Fitting a minibinder to a DUF2147 domain-containing protein

This site on a DUF2147 domain-containing protein poses a mixed chemical problem. Aromatic and aliphatic side chains, which favor burial, lie near loops rich in serine and charged residues, which are comfortable in water. A binder has to cover the nonpolar surface without stranding polar groups away from their hydrogen-bond partners.

The target sequence is: MRWLLAAFLLTAAPAQAAPSYIVGTWFGHGQPEDKSSIYIDRMRADGTWQGEYRACSKGKSSGDQIQTGRWKLDGDILTLGVETVGGQFWPRTDTYKMLAHSATAQKYLSIGRNFVYTPQRVADDFKMPSCELTS

The starting design, an 82-residue minibinder, is: PGFSSPKQSLKLTHNGKTVEIPPAEEGPKFDSEKFLENLEELLNSDDDDDLAFAAFILQMVFATYNDEKAREKYKELKEKLE

All structures and binding effects described here are computed predictions rather than measurements.

At the start, the binder's opening loop and first strand lie against the region around target W90. Its second helix reaches from target K58 and K60 to W90 and R113, and its third helix meets target D34. Each variant is made from, and compared with, the working design, meaning the best design so far.

The first variant, A52S/R71A, changes a second-helix alanine that grazes target S57 and S62 and a third-helix arginine that brushes target F115. The binder with these substitutions is predicted to underperform the working design. It has no reliable placement on the target, so its new contacts are unknown. Serine's weaker taste for helices or the loss of the arginine's reach could each be responsible.

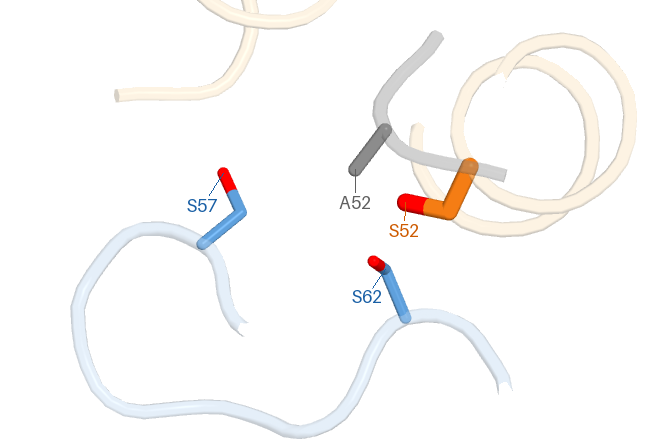
A52S is shown near target S57 and S62, with the old side chain in gray, the new one in orange and target residues in blue. In every panel, a dashed line is a polar contact in that particular model; the description keeps to bonds found in a majority of the models.

L10M alters a first-strand leucine that nestles against target V85, Q88 and W90. If the binder acquires it, the complex is expected to be less stable, and its geometry becomes uncertain. Methionine is also hydrophobic, but it is unbranched and more flexible, so this patch probably favors leucine's particular shape.

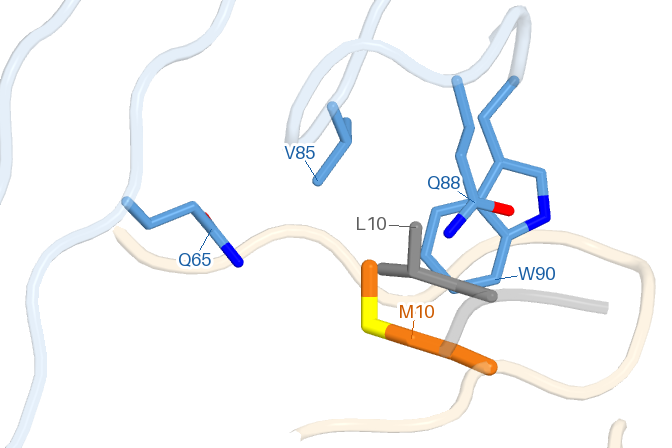
L10M is shown with target Q65, V85, Q88 and W90.

In K11Q/F53N/Q59N, the first-strand lysine hydrogen-bonds through its backbone to target Q88. On the second helix, the phenylalanine lightly touches target S62, and the glutamine target D34 and S37. Versus the working design, this variant is predicted to bind worse, with no dependable pose. Asparagine is a poor helix former and may unsettle the second helix, though no substitution is isolated.

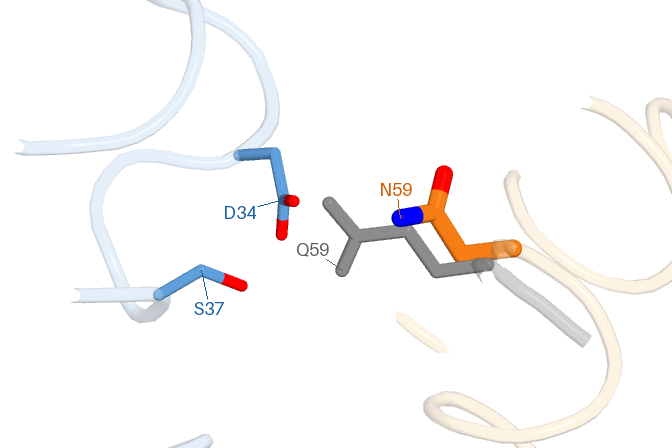
Q59N is shown near target D34 and S37, with the variant laid onto the earlier design's pose.

H14A/D49Q/Q59G replaces a first-strand histidine resting on target S62, a second-helix aspartate salt-bridged to target K60, and the same glutamine. The modelled result is impaired binding, and the new interface is unresolved. Glycine's flexibility in mid-helix is a plausible cost, as is losing the histidine ring, but their effects cannot be separated from that of D49Q.

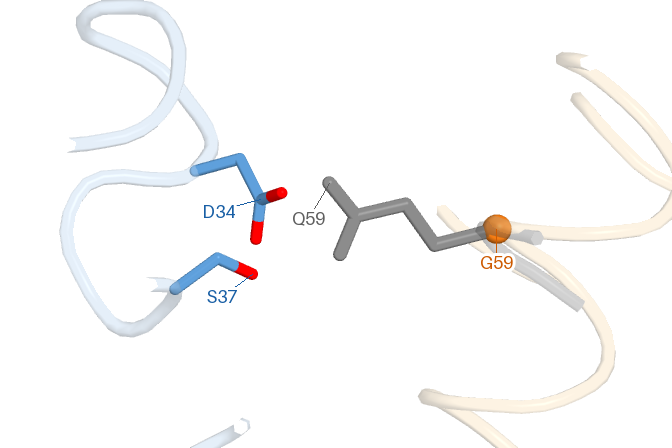
Q59G is overlaid on the earlier design's pose, beside target D34 and S37.

Y74D changes a third-helix tyrosine that both leans on target D34 and hydrogen-bonds to it. With this substitution, the binder is predicted to hold the target more loosely. No trustworthy pose emerges, but the chemistry suggests a reason: aspartate lacks the tyrosine's reach and hydroxyl donor, and it brings a negative charge toward another carboxylate.

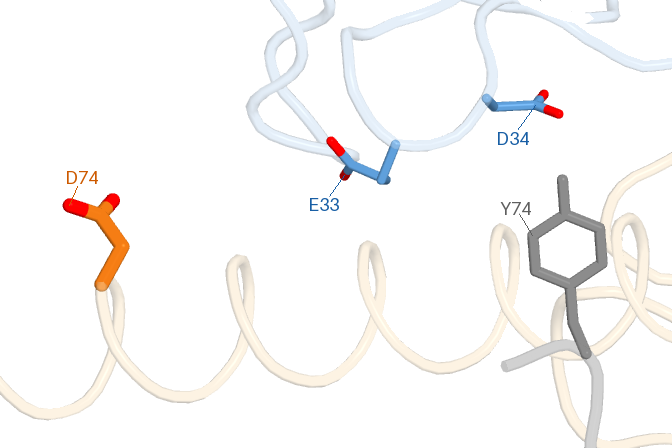
Y74D is overlaid on the earlier design's pose, with target E33 and D34.

L10Y/F62I changes the leucine beside target V85, Q88 and W90, along with a second-helix phenylalanine lying against target F115. This binder is expected to underperform the working design, and it cannot be placed with confidence. Tyrosine may be too bulky for the leucine's niche, while isoleucine gives up an aromatic pairing. Either could account for the result.

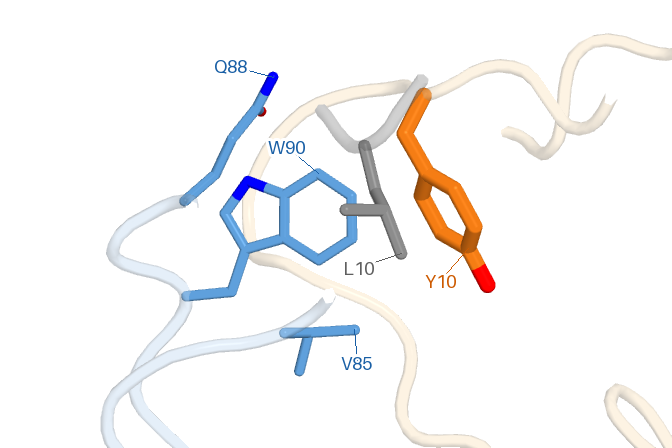
L10Y is shown with target V85, Q88 and W90.

F53Y adds a hydroxyl to the second-helix ring that skims target S62. With this substitution, the complex is predicted to be about as stable as before, so it is not kept. The tyrosine only grazes target S62 and G63, which probably leaves room for the hydroxyl. Elsewhere, binder S4 gains a backbone-to-backbone hydrogen bond with target T93 and binder I21 meets target W90, without evident benefit.

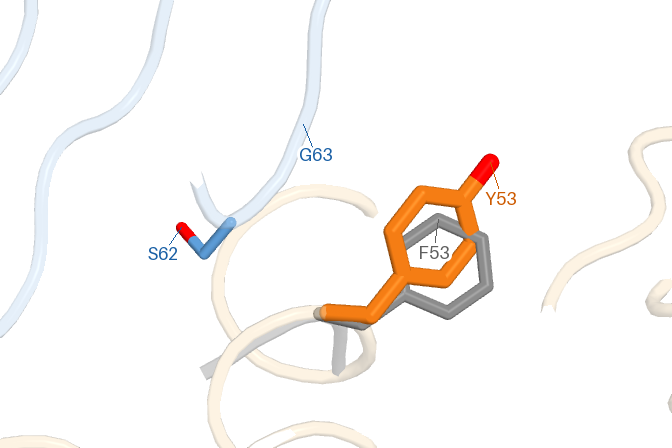
F53Y is shown beside target S62 and G63.

F56L/N66A alters a second-helix phenylalanine seated on target A55 and G63 and a loop asparagine just touching target G112. Versus the working design, the pair is computed to bind worse, with no well-defined pose. Leucine may fill the ring's space poorly, or the asparagine may help shape the loop after the helix.

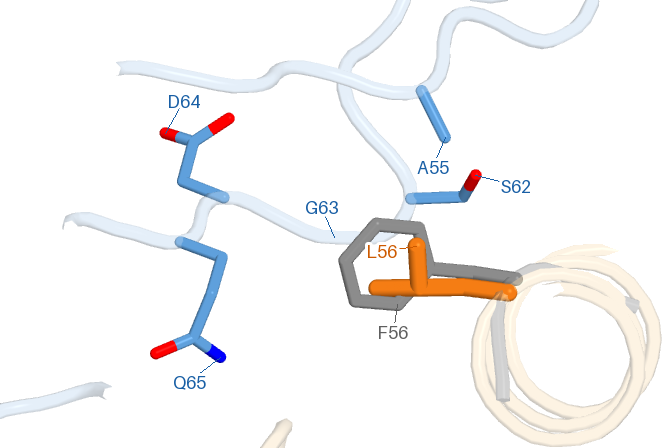
F56L is overlaid on the earlier design's pose, among target A55, S62, G63, D64 and Q65.

P1D/L10Y/Y74F changes the binder's first residue, which brushes target G112, the leucine on the target W90 patch, and the tyrosine bonded to target D34. The prediction is impaired binding, without a reliable arrangement of the chains. Phenylalanine cannot make the tyrosine's side-chain hydrogen bond, and L10Y may again crowd its niche, although neither can be singled out.

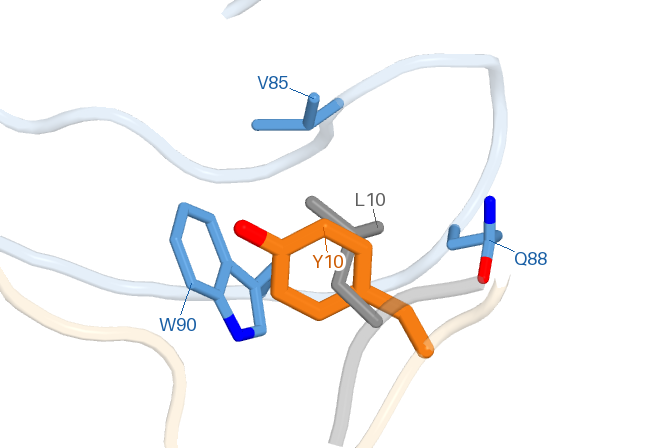
L10Y is overlaid on the earlier design's pose, with target V85, Q88 and W90.

K78Y replaces a third-helix lysine in slight contact with target S36. This binder is expected to grip the target more loosely, and its position is uncertain. So faint an original contact does not explain the loss, though a rigid ring may fit this polar edge less easily than a flexible amine.

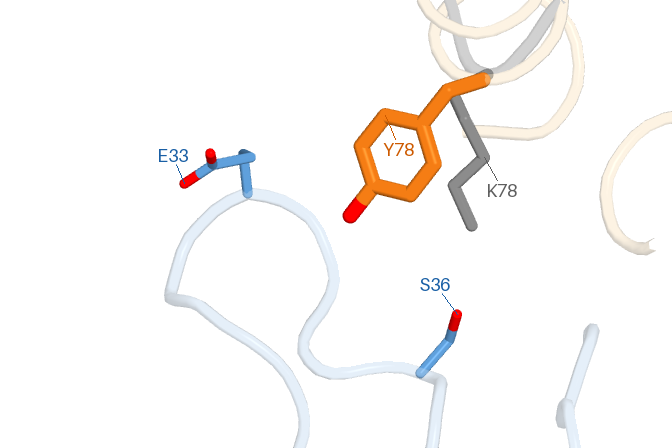
K78Y is overlaid on the earlier design's pose, near target E33 and S36.

K11L/H14Y changes the first strand at the lysine whose backbone bonds to target Q88 and the histidine against target S62. The binder with both is predicted to fall short of the working design, and its contacts cannot be assigned. Leucine retains the backbone groups, so the cause may instead be the larger ring at binder position 14 or the lost polarity at 11.

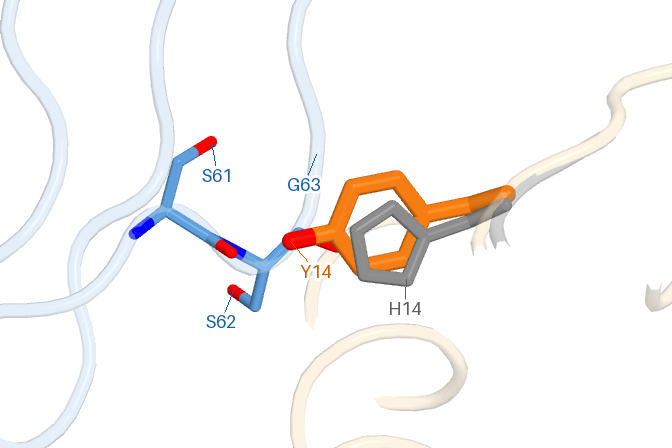
H14Y is overlaid on the earlier design's pose, beside target S61, S62 and G63.

Q8N/R71K shortens a loop glutamine that rests on target F89 and makes a backbone hydrogen bond to target W90. It also swaps the arginine near target F115. With these substitutions, the modelled complex is less stable and has no settled geometry. Both preserve chemical class, so length and shape may matter. Both variants that replace binder R71 fare worse, but neither changes it alone.

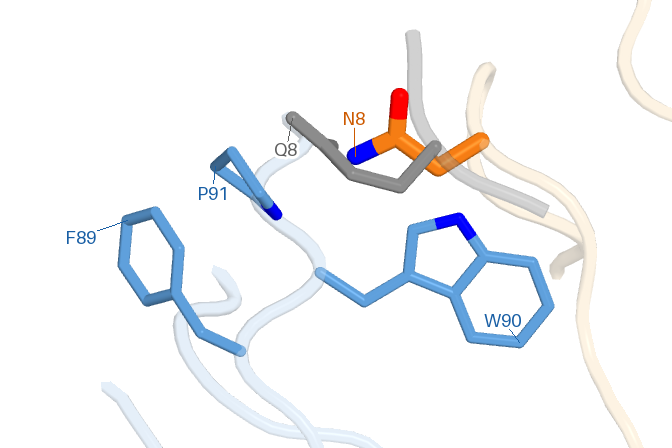
Q8N is shown with target F89, W90 and P91.

P1A/K11R/D48N changes the proline near target G112, the lysine bonded to target Q88, and a second-helix aspartate salt-bridged to target K58. Versus the working design, it is predicted to bind about equally well, so the starting sequence stays in place. Binder A1 has no steady contact, R11 keeps the backbone bond, and N48 only brushes target K58. Binder S4 loses its hydrogen bonds to target T93, while binder F3 gains a backbone bond there and contact with target G81, and binder I21 meets target W90. The salt bridge seems dispensable, unless these gains mask its loss.

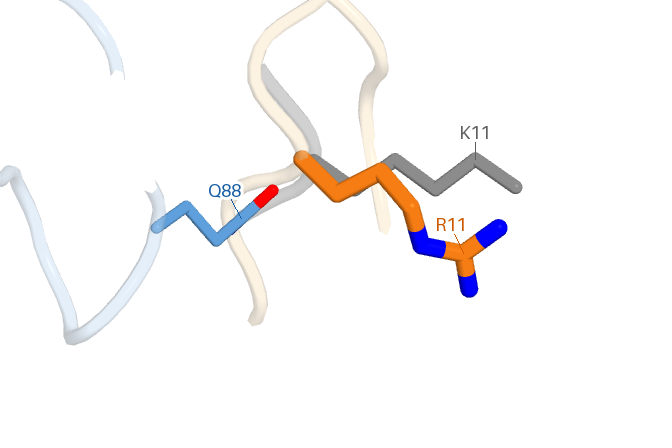
K11R is shown beside target Q88.

D49A/A63Q acts at opposite ends of the second helix, on the aspartate paired with target K60 and an alanine whose backbone bonds to target R113. The modelled result is improved binding, and this becomes the working design. Binder A49 lightly touches target K60, S61 and S62, while binder Q63 keeps the backbone bond and also lies against target R113.

The surroundings shift as well. Binder H14 bonds to the backbone of target S61, binder P6 meets target P91, binder D48 trades its salt bridge for simple contact with target K58, and binder F56 leaves target A55 and G63. A small, helix-friendly alanine may let the target's serine-rich loop settle, and glutamine may add useful contact, but the credit belongs to the pair.

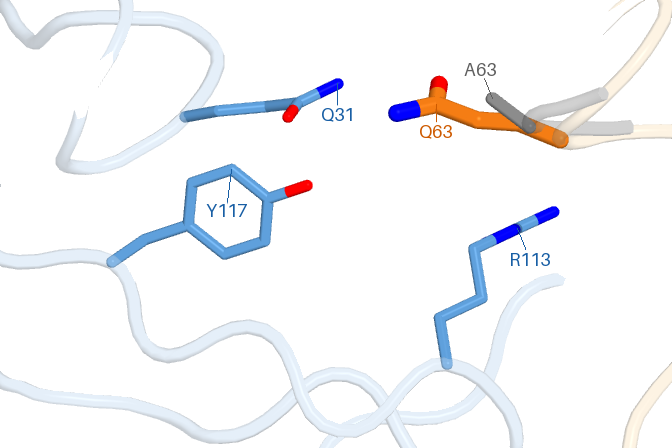
A63Q is shown with target Q31, R113 and Y117.

G2H/L12M/L51Y replaces a loop glycine with a backbone bond to target T95, a first-strand leucine grazing target V85 and Q88, and a second-helix leucine with no steady target contact. This binder is predicted to hold the target far more loosely, with no credible pose, and is dropped. The leucines may support the binder's own fold, or the glycine may allow a backbone shape that histidine resists.

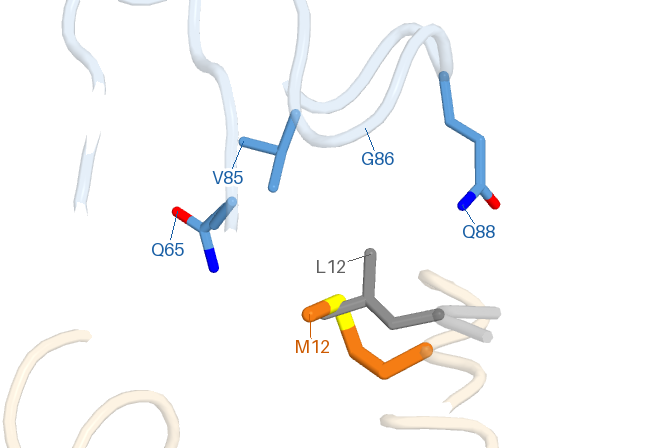
L12M is shown with target Q65, V85, G86 and Q88.

F56M changes the second-helix phenylalanine, which in the working design now rests on target Y53 and Q65. The binder with F56M is predicted to outbind the working design, and the substitution is carried forward. Methionine lies against target S62 and Q65. Its long, flexible chain probably follows this surface better than a rigid ring. The shorter, branched leucine may lack that ability, though it was tried with N66A and on an earlier design.

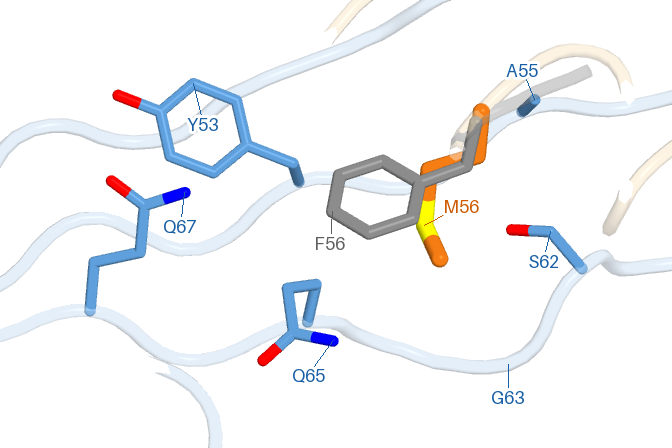
F56M is shown among target Y53, A55, S62, G63, Q65 and Q67.

M60F/A70I/L81E changes a second-helix methionine against target W90 and, on the third helix, an alanine without steady target contact and a leucine skimming target S57 and K58. With these substitutions the complex is expected to be more stable, and all three join the working design. Binder F60 spans target Q65, V85 and W90, binder E81 contacts and hydrogen-bonds to target S57, and binder I70 still has no lasting contact.

Elsewhere, binder A52 meets target S61, and binder T64 and K78 bond to target R92 and the target C56 backbone, respectively. In exchange, binder S4 and H14 lose bonds to the backbones of target T93 and G63, and binder P6 leaves target R92. Fuller coverage of the hydrophobic patch and a polar partner for the serine are both plausible reasons, but neither is tested alone.

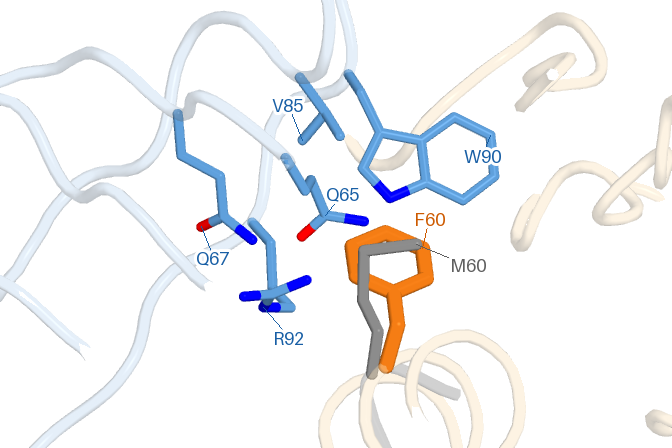
M60F is shown with target Q65, Q67, V85, W90 and R92.

N38K changes a first-helix asparagine that makes no steady contact with the target. Versus the working design, it is predicted to bind about equally well and is not kept. The lysine also stays off the target, which probably explains why its charge matters so little.

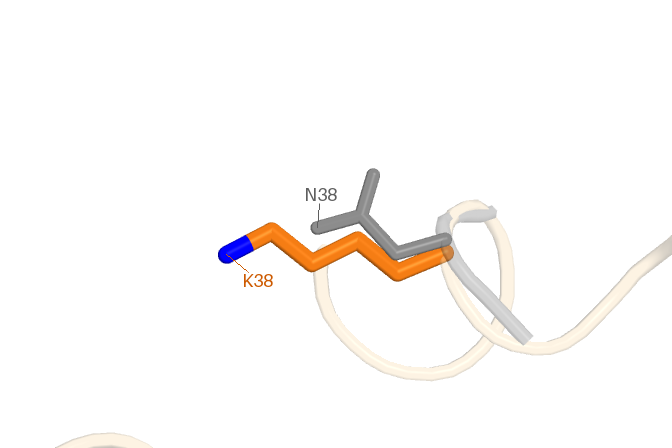
N38K is shown with no target residue close enough to be drawn.

The best design overall carries D49A/F56M/M60F/A63Q/A70I/L81E. It is predicted to bind far better than the start, and its interface is modelled with confidence.

Its sequence is: PGFSSPKQSLKLTHNGKTVEIPPAEEGPKFDSEKFLENLEELLNSDDDADLAFAAMILQFVFQTYNDEKIREKYKELKEKEE

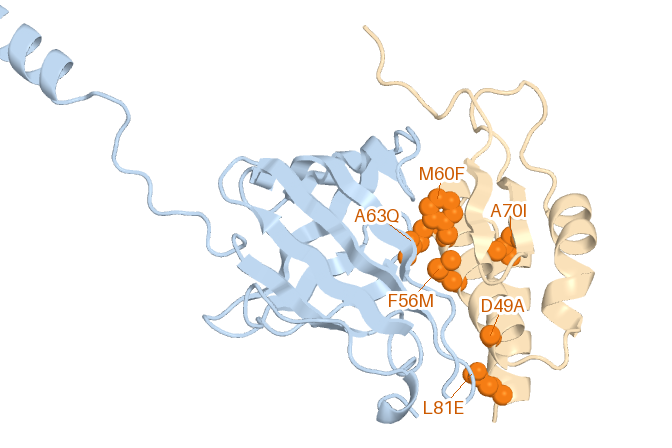
The whole final complex is shown with the target in pale blue, the binder in pale orange and side chains that differ from the start as orange spheres.

For this target, the predictions favor well-fitted hydrophobic cover over target V85 and W90. Binder L10 and F60 supply it, with I21 and T64 also against the tryptophan and the binder K11 backbone bonded to target Q88. Leucine is preferred at binder position 10, where methionine fares worse alone and tyrosine fares worse in combination. Near target R113 and F115, the favored design has an aromatic F62, a glutamine at 63 and an arginine at 71, although their individual contributions are untested.

Along the target's loop from C56 to G63, the predictions favor small side chains at binder positions 49 and 52, flexible methionine at 56, and hydrogen-bonding H14, K78 and E81. The starting salt bridges to this loop's lysines appear unnecessary. Binder Y74 and Q59 provide polar partners for target D34 and S37. The changes to avoid are an aspartate at binder position 74 and a tyrosine at 78 and, on less direct evidence, poor helix formers in the second helix and the combined replacement of binder G2, L12 and L51.